Interviewer: Which surface of the target does this binder cover?

Designer: A largely hydrophobic stretch of strands, bordered by a helix and several loops, on the probable ubiquitin-conjugating enzyme E2 W-B. The 89-residue minibinder lays its third and fourth helices across it. Every structure and binding effect here is computed, not measured.

Interviewer: The target sequence is: MASMQKRLQKELLALQNDPPPGMTLNEKSVQNTITQWIVDMEGASGTLYEGEKFQLLFKFSSRYPFDSPQVSQNIKY

The starting binder is: MFEGYSEEMQKEAAERMKKALKRYLKENGLTLEEVKKSPKLMVKVFVPVAIKVVDEMEGQLPDGPSVMSILRFMLALGLIFDELLKEMQ

Predicted starting complex, target first:
């Protein structure tokens, strides 16, 4: 539990400081819990999906990073 | 691009992503054209593929797989998907 939370805090900081292109952490999503993240995505320029927007919901178990996160689309578009 | 990845590891990750994407489509009865038409389906396909390859590349590392790698692999899958579409034509 404590080590998983420390790992997520480290990764959250990394995502905030150097997000991949077109991907942005939804800061409000982590205010209540660090174990569920919403990441906003936009399709990369030059791809077939340019300009398309998605939201991913990450859910982390206490075994993270040894268990992969559960990832689903959070919002229909 | 990927933190800690050598040029050889980046090439291996790309090869694994291409192979895993093709396998996922075949196992699920999906075509490149079907996925091309639906951004929602694309994300549904890319997520499990990205997770699988990150586990293969990083599962043995002391720190284990990371969310950052999953997200970066999803970006790479967009480029790989476009490459596969061109090969089809």
């Amino acid at each position: 539990m404590a080590s998983m939370q420390k790992r997520l805090q480290k990764e959250l900081l990394a995502l905030q400081n150097d997000p991949p292109p077109g991907m942005t952490l939804n800061e409000k999503s982590v205010q209540n819990t660090i174990t569920q993240w919403i990441v906003d995505m936009e399709g990369a320029s030059g791809t077939l999906y340019e300009g398309e927007k998605f939201q991913l919901l990450f859910k982390f178990s206490s075994r993270y990073p040894f268990d992969s996160p559960q990832v689903s689309q959070n919002i229909k578009y | 691009m990927f933190e800690g990845y050598s040029e050889e590891m980046q090439k291996e990750a790309a090869e694994r992503m291409k192979k895993a994407l093709k396998r996922y489509l075949k196992e699920n009865g999906l075509t490149l054209e079907e996925v091309k038409k639906s951004p929602k389906l694309m994300v549904k396909v890319f997520v499990p593929v990205a997770i699988k390859v990150v586990d293969e590349m990083e599962g043995q590392l002391p720190d284990g797989p990371s969310v950052m790698s999953i997200l970066r692999f999803m970006l790479a899958l967009g480029l790989i998907f476009d490459e596969l579409l061109k090969e089809m034509q």

Each step alters the best design so far. How do you rate S38->R?

Designer: Most likely neutral for predicted binding. This binder loop position makes no lasting contact with the target as either serine or arginine, so the starting design stays.

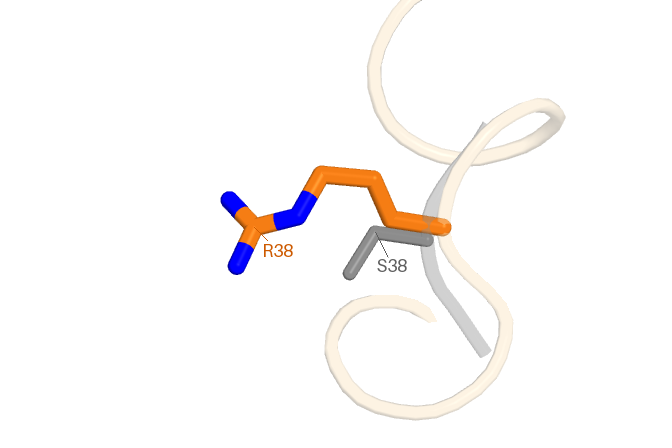
S38->R, with the old side chain gray and the new one orange; target residues, blue in close-ups, are too distant to appear here. Only one of the repeated predictions is pictured each time, with dashes for its possible hydrogen bonds; a bond that most other predictions lack is treated as absent in the text.

Interviewer: Does V47->T with L79->F improve affinity?

Designer: No, predicted affinity is steady, and neither is kept. On helix 3, threonine has much the shape of valine and still rests against target V71. On helix 4, phenylalanine newly reaches target A44 and T47, without a net benefit for the pair.

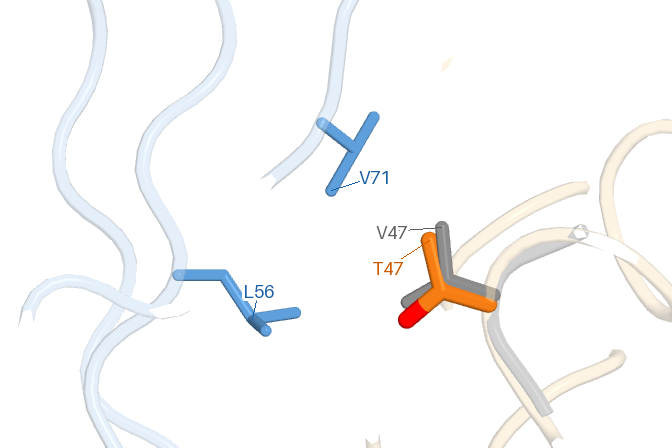
V47->T beside target L56 and V71.

Interviewer: Suppose M68->I and M74->Y are present. Is the binder poorer?

Designer: Yes, it is predicted to be poorer. Both sit on helix 4. Binder M68 spans target A14, L15 and P20, whereas the shorter, branched isoleucine reaches only L15. The tyrosine keeps target M41 but trades L56 for F54. Either change could be responsible, and both are dropped.

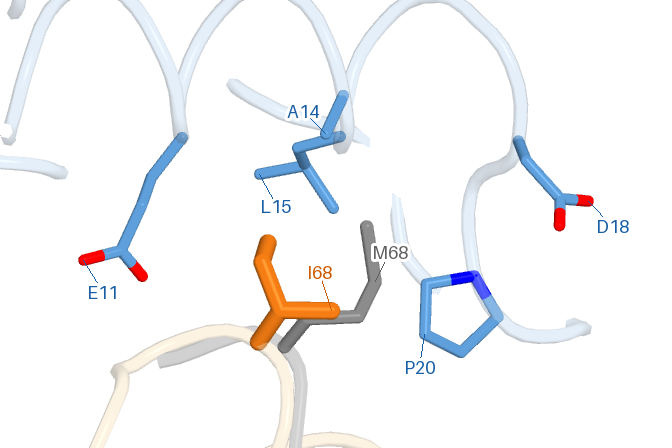
M68->I with target A14, L15 and P20.

Interviewer: Your verdict on D55->R with R72->Q?

Designer: Neutral in the model, so neither stays. Arginine at 55, on helix 3, keeps the hydrogen bond to target S68 and adds one to the backbone of target F66. Glutamine at 72, on helix 4, gives up a salt bridge and hydrogen bond with target D18. Gain and loss may cancel, or both may matter little.

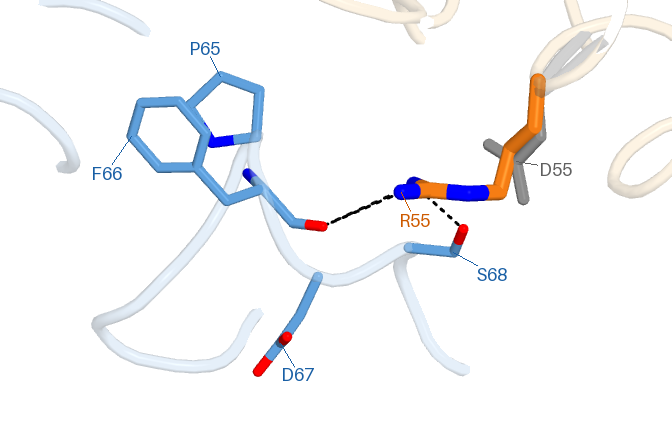
D55->R near target F66, D67 and S68.

Interviewer: Evaluate E58->K: better, worse or equivalent?

Designer: Equivalent, by prediction, and not adopted. The helix 3 glutamate has no stable partner on the target, and lysine only grazes target F66.

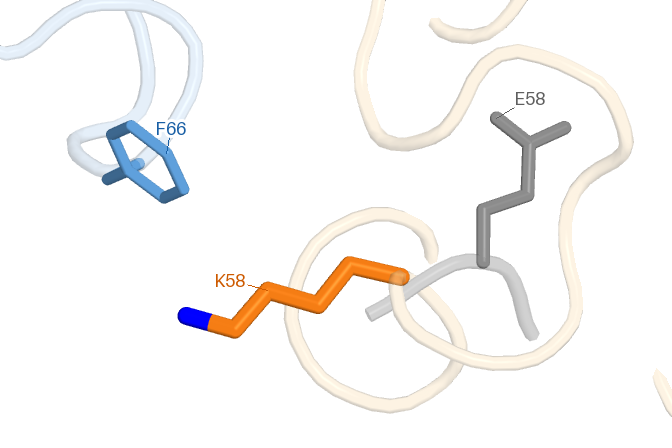
E58->K beside target F66.

Interviewer: Rate D55->E together with S66->T.

Designer: Most likely beneficial for predicted binding, and this becomes the best design so far. Position 55 loses its hydrogen bond to target S68. In the loop before helix 4, serine only skims the target, while threonine, with its extra methyl group, settles against target E11. The whole binder shifts too, bringing its V47 against target F54 and Q73. That new seating may explain the gain, but I can't credit either change alone.

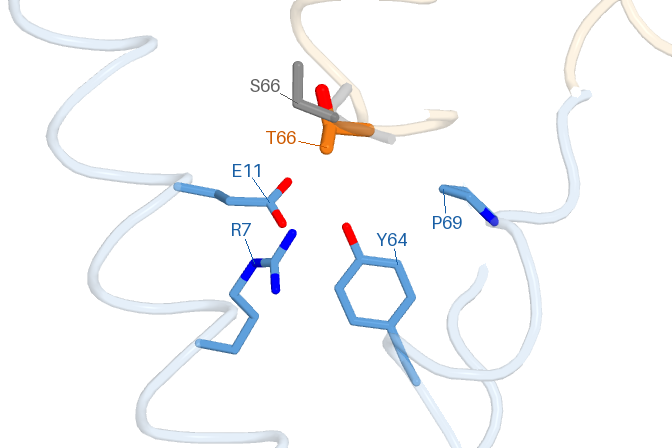
S66->T among target R7, E11, Y64 and P69.

Interviewer: Can you tell me whether K40->R with E58->D improves affinity?

Designer: Computed affinity holds level, so both are set aside. These helix 3 changes preserve charge. Position 40 still just brushes target E52, and position 58, which in the shifted pose hydrogen bonds to target S68, does so with either acid.

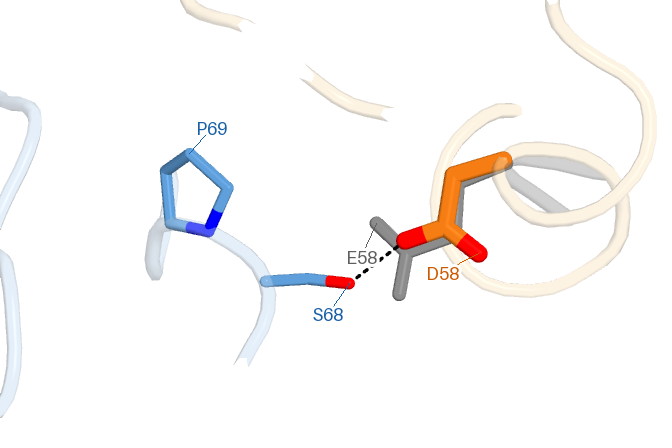
E58->D with target S68 and P69.

Interviewer: With E58->R and L75->I, would binding be poorer?

Designer: No, it is expected to be about as good. Arginine keeps the bond to target S68 and adds one to the backbone of target P69. On helix 4, position 75 extends its contact from target P21 to P20 and M41 as well. More contact doesn't bring a better result here, and neither change is kept.

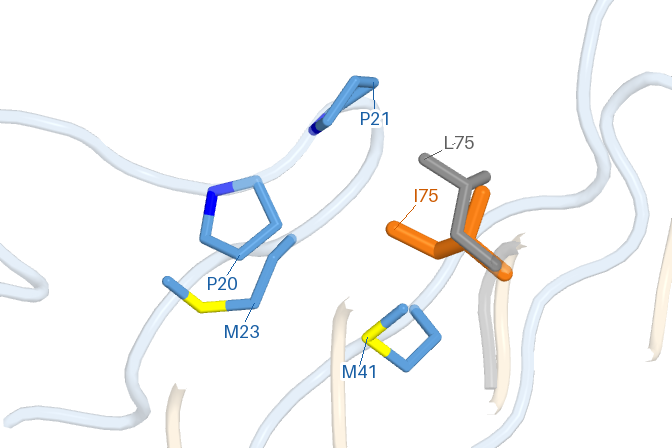
L75->I among target P20, P21, M23 and M41.

Interviewer: Verdict on M42->F, I51->F, T66->D and M74->Y together?

Designer: Detrimental to predicted binding, and all are discarded. On helix 3, F42 keeps methionine's partners, target L48 and Y49, while F51 adds target L56 and Q73 to V71 and S72. Aspartate at 66 puts a negative charge beside target E11, and tyrosine at 74 brings a polar group toward target L56 and V71. Repulsion and the cost of burying a hydroxyl are plausible causes, though neither is isolated.

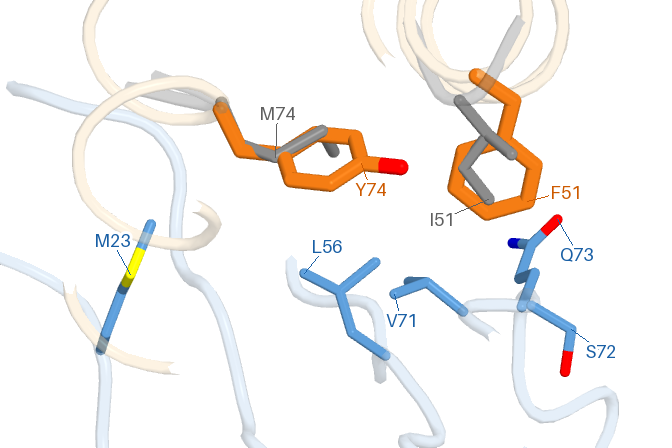
I51->F and M74->Y with target L56, V71, S72 and Q73.

Interviewer: Is M74->F better, worse or equivalent?

Designer: A better binder in the model, and now the best design so far. Methionine leans on target L56, while phenylalanine reaches both L56 and F54. Nearby, binder L71 gains contact with target M41. This change comes alone, so it earns the credit. My inference is that a rigid, nonpolar ring fills this hydrophobic patch well, with no hydroxyl needing a partner as in tyrosine.

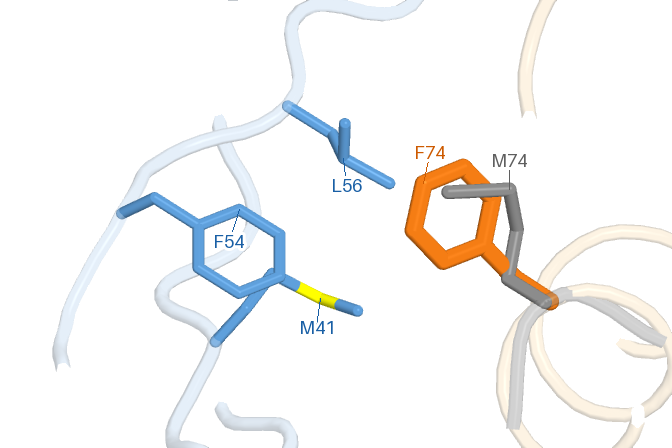
M74->F beside target M41, F54 and L56.

Interviewer: How do you rate M68->V with D82->E?

Designer: Most likely harmful, the prediction says, so neither stays. Valine holds target L15 but loses A14 and P20, just as isoleucine does. Glutamate at 82, late in helix 4, keeps the hydrogen bond to the backbone of target L48 and reaches target Y49, yet binder P39, M42 and F81 all lose touch with that tyrosine. The cost could lie at either site.

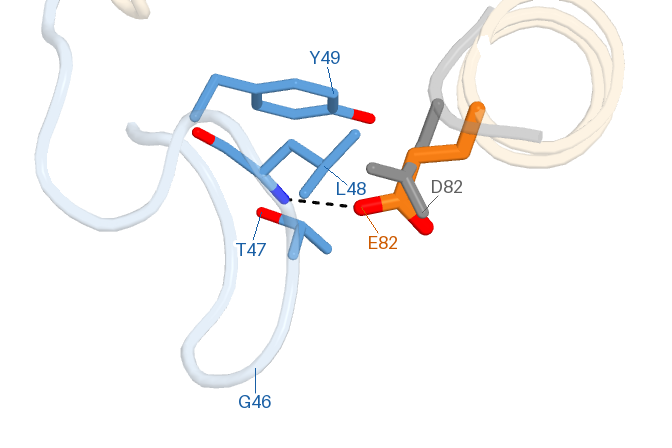
D82->E alongside target G46, T47, L48 and Y49.

Interviewer: Does E58->K improve affinity in the present design?

Designer: No, modelled affinity is steady, and glutamate stays. Lysine also hydrogen bonds to target S68 and lies against it. A serine hydroxyl can donate or accept a hydrogen bond, which may be why either charge is tolerated.

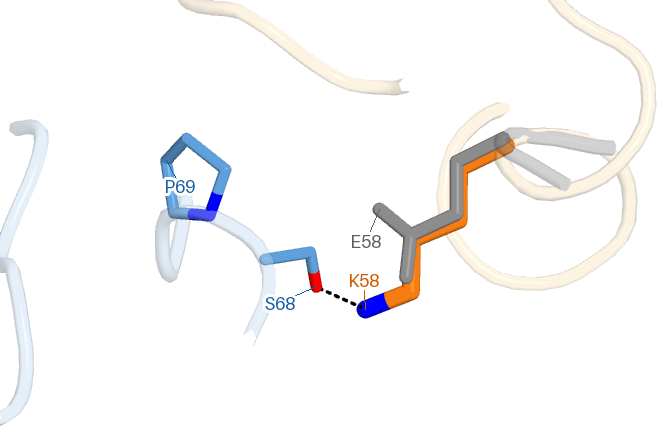
E58->K with target S68 and P69.

Interviewer: Suppose M1->P, E58->K, L79->A and E83->Q come together. Is the binder poorer?

Designer: No, it is predicted to be better, and all four enter the best design so far. Position 1, at the chain's start, and position 83, on helix 4, have no lasting target contact before or after. Position 79 goes from grazing target T47 and Y49 to grazing only Y49. Lysine meets target S68 just as it does in the previous step, where alone it is neutral. Binder V67 gains target P69 but loses a backbone hydrogen bond to target E11. The contacts don't really explain this improvement.

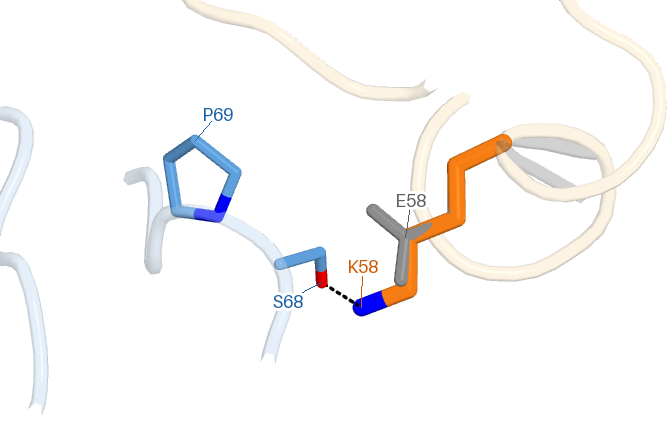
E58->K next to target S68 and P69.

Interviewer: Verdict on K86->L?

Designer: Neutral, as computed, and lysine remains. Near the end of helix 4, leucine still covers target L48 but can't make lysine's hydrogen bond to the backbone of target G46. That bond appears dispensable.

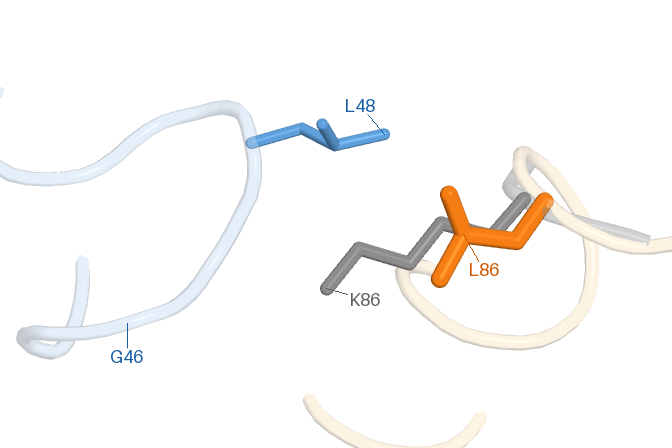
K86->L near target G46 and L48.

Interviewer: Evaluate V47->M with L71->I: better, worse or equivalent?

Designer: A worse binder by prediction, so both are dropped. Methionine keeps valine's partners, target F54 and Q73. Binder L71, on helix 4, nestles among target L15, M23, V39, M41 and F58, and isoleucine exchanges L15 for P20. Branching closer to the backbone may fit that pocket less well, though the longer side chain at 47 could also be the cause.

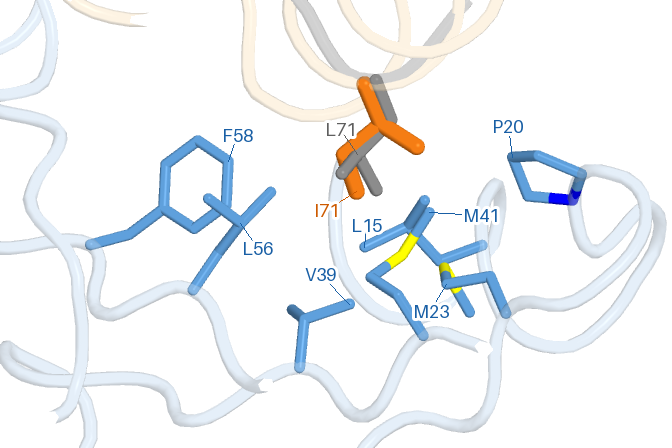
L71->I among target L15, P20, M23, V39, M41 and F58.

Interviewer: Rate the combination of R23->K, K40->S, F74->M and A79->E.

Designer: Most likely harmful to modelled binding, and none is kept. Position 23, on helix 1, stays clear of the target, while 40 and 79 still only skim it. Methionine at 74 retains target L56, but binder L71 loses target M41. Since this undoes a change that helps by itself, losing the ring is the likeliest explanation.

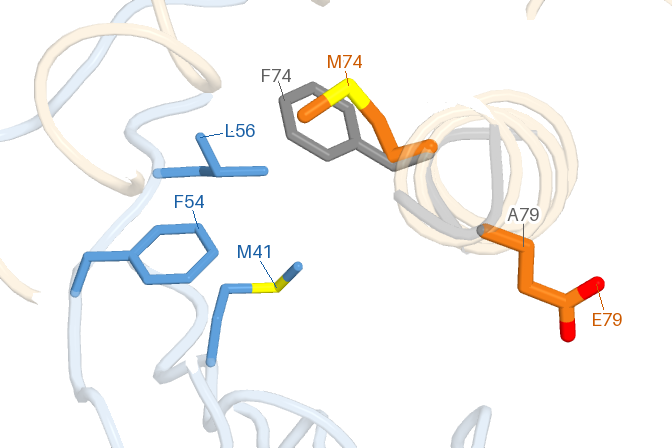
F74->M and A79->E with target M41, F54 and L56.

Interviewer: Does affinity improve with V43->A and A79->L?

Designer: No, predicted affinity drops, and the pair is rejected. Binder V43, on helix 3, touches target Y49, E52 and F54, and the smaller alanine no longer reaches Y49. Leucine at 79 makes only glancing contact with target T47 and Y49. Thinner packing at 43 is a reasonable guess, but restoring leucine also reverses part of an earlier gain.

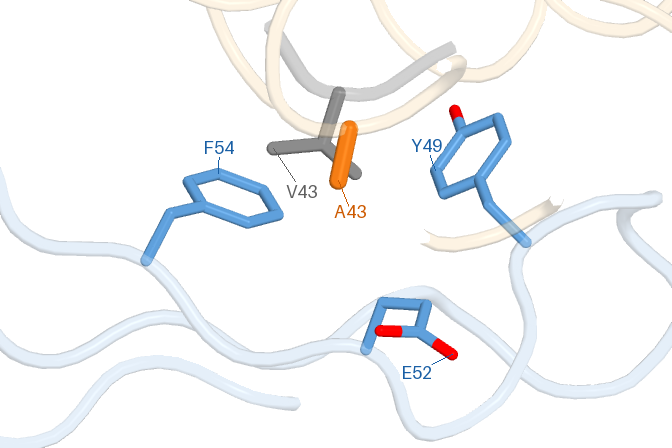
V43->A beside target Y49, E52 and F54.

Interviewer: Would M68->V with F74->L make a poorer binder?

Designer: Yes, a far poorer one in the prediction, so neither is carried forward. Valine keeps target A14 and L15 but loses P20. Leucine scarcely reaches target L56, where the ring sits snugly, and binder L71 again loses target M41. Shrinking two hydrophobic side chains at once probably leaves helix 4 loosely seated.

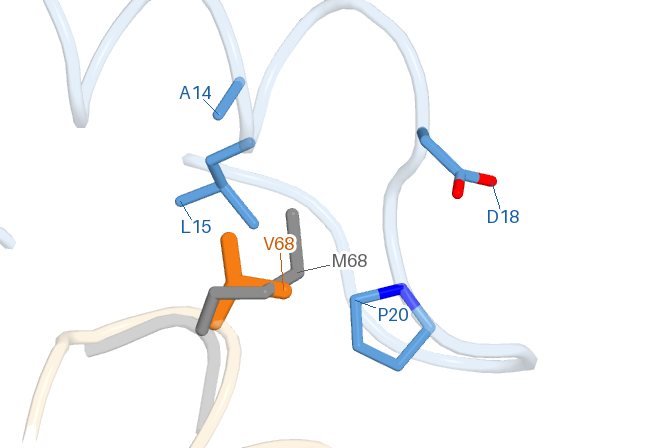
M68->V with target A14, L15, D18 and P20.

Interviewer: Verdict on V67->E?

Designer: Strongly detrimental to predicted binding, so valine stays. At the start of helix 4, it sits among target W37, F58, F60 and P69. Glutamate puts a charge against those aromatic rings and close to the negative target E11. It gains a hydrogen bond to target Y64, but that seems too little to pay for the repulsion and for stripping water from a carboxylate.

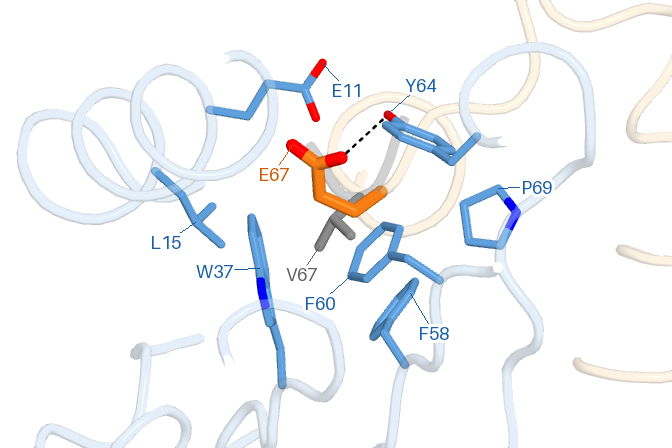
V67->E among target E11, W37, F58, F60 and Y64.

Interviewer: Which design comes out best overall?

Designer: The one carrying M1->P, D55->E, E58->K, S66->T, M74->F, L79->A and E83->Q. It is predicted to bind far better than the start, and its interface is modelled with confidence.

Its sequence is: PFEGYSEEMQKEAAERMKKALKRYLKENGLTLEEVKKSPKLMVKVFVPVAIKVVEEMKGQLPDGPTVMSILRFFLALGAIFDQLLKEMQ

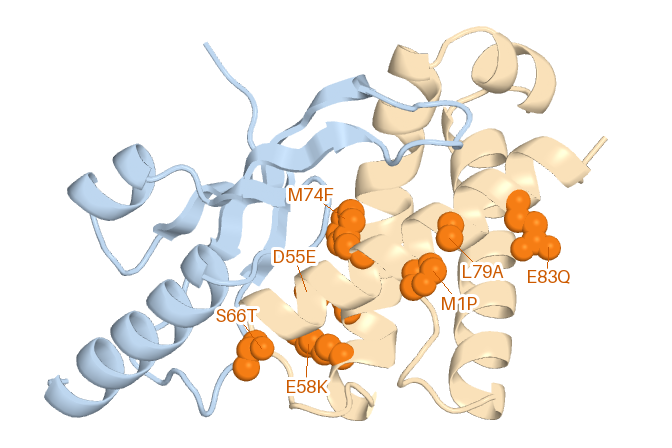
The whole final complex, with the target pale blue, the binder pale orange and the side chains that differ from the start as orange spheres.

Interviewer: So what does this target want from a binder?

Designer: The predictions favor a closely fitted hydrophobic face on helix 4. That means a nonpolar residue such as valine at 67 for the target's aromatic cluster, a long methionine at 68 stretching from target A14 to P20, leucine at 71, and phenylalanine at 74 against target L56. Single changes support the choices at 67 and 74, while those at 68 and 71 are inferred from combined changes.

On helix 3, the favored design lays V43, V47 and I51 over target Y49, F54 and V71, and the following loop sets an uncharged threonine at 66 beside target E11. The polar rim looks more forgiving: binder position 58 takes either charge, and the bonds made by binder R72 and K86 can be lost without an evident net cost.

The predictions argue against negative charge near target E11, above all at binder position 67. Designs with shorter, branched residues at 68, isoleucine at 71, alanine at 43, or tyrosine or leucine at 74 also fare worse, though each of those comes alongside other changes.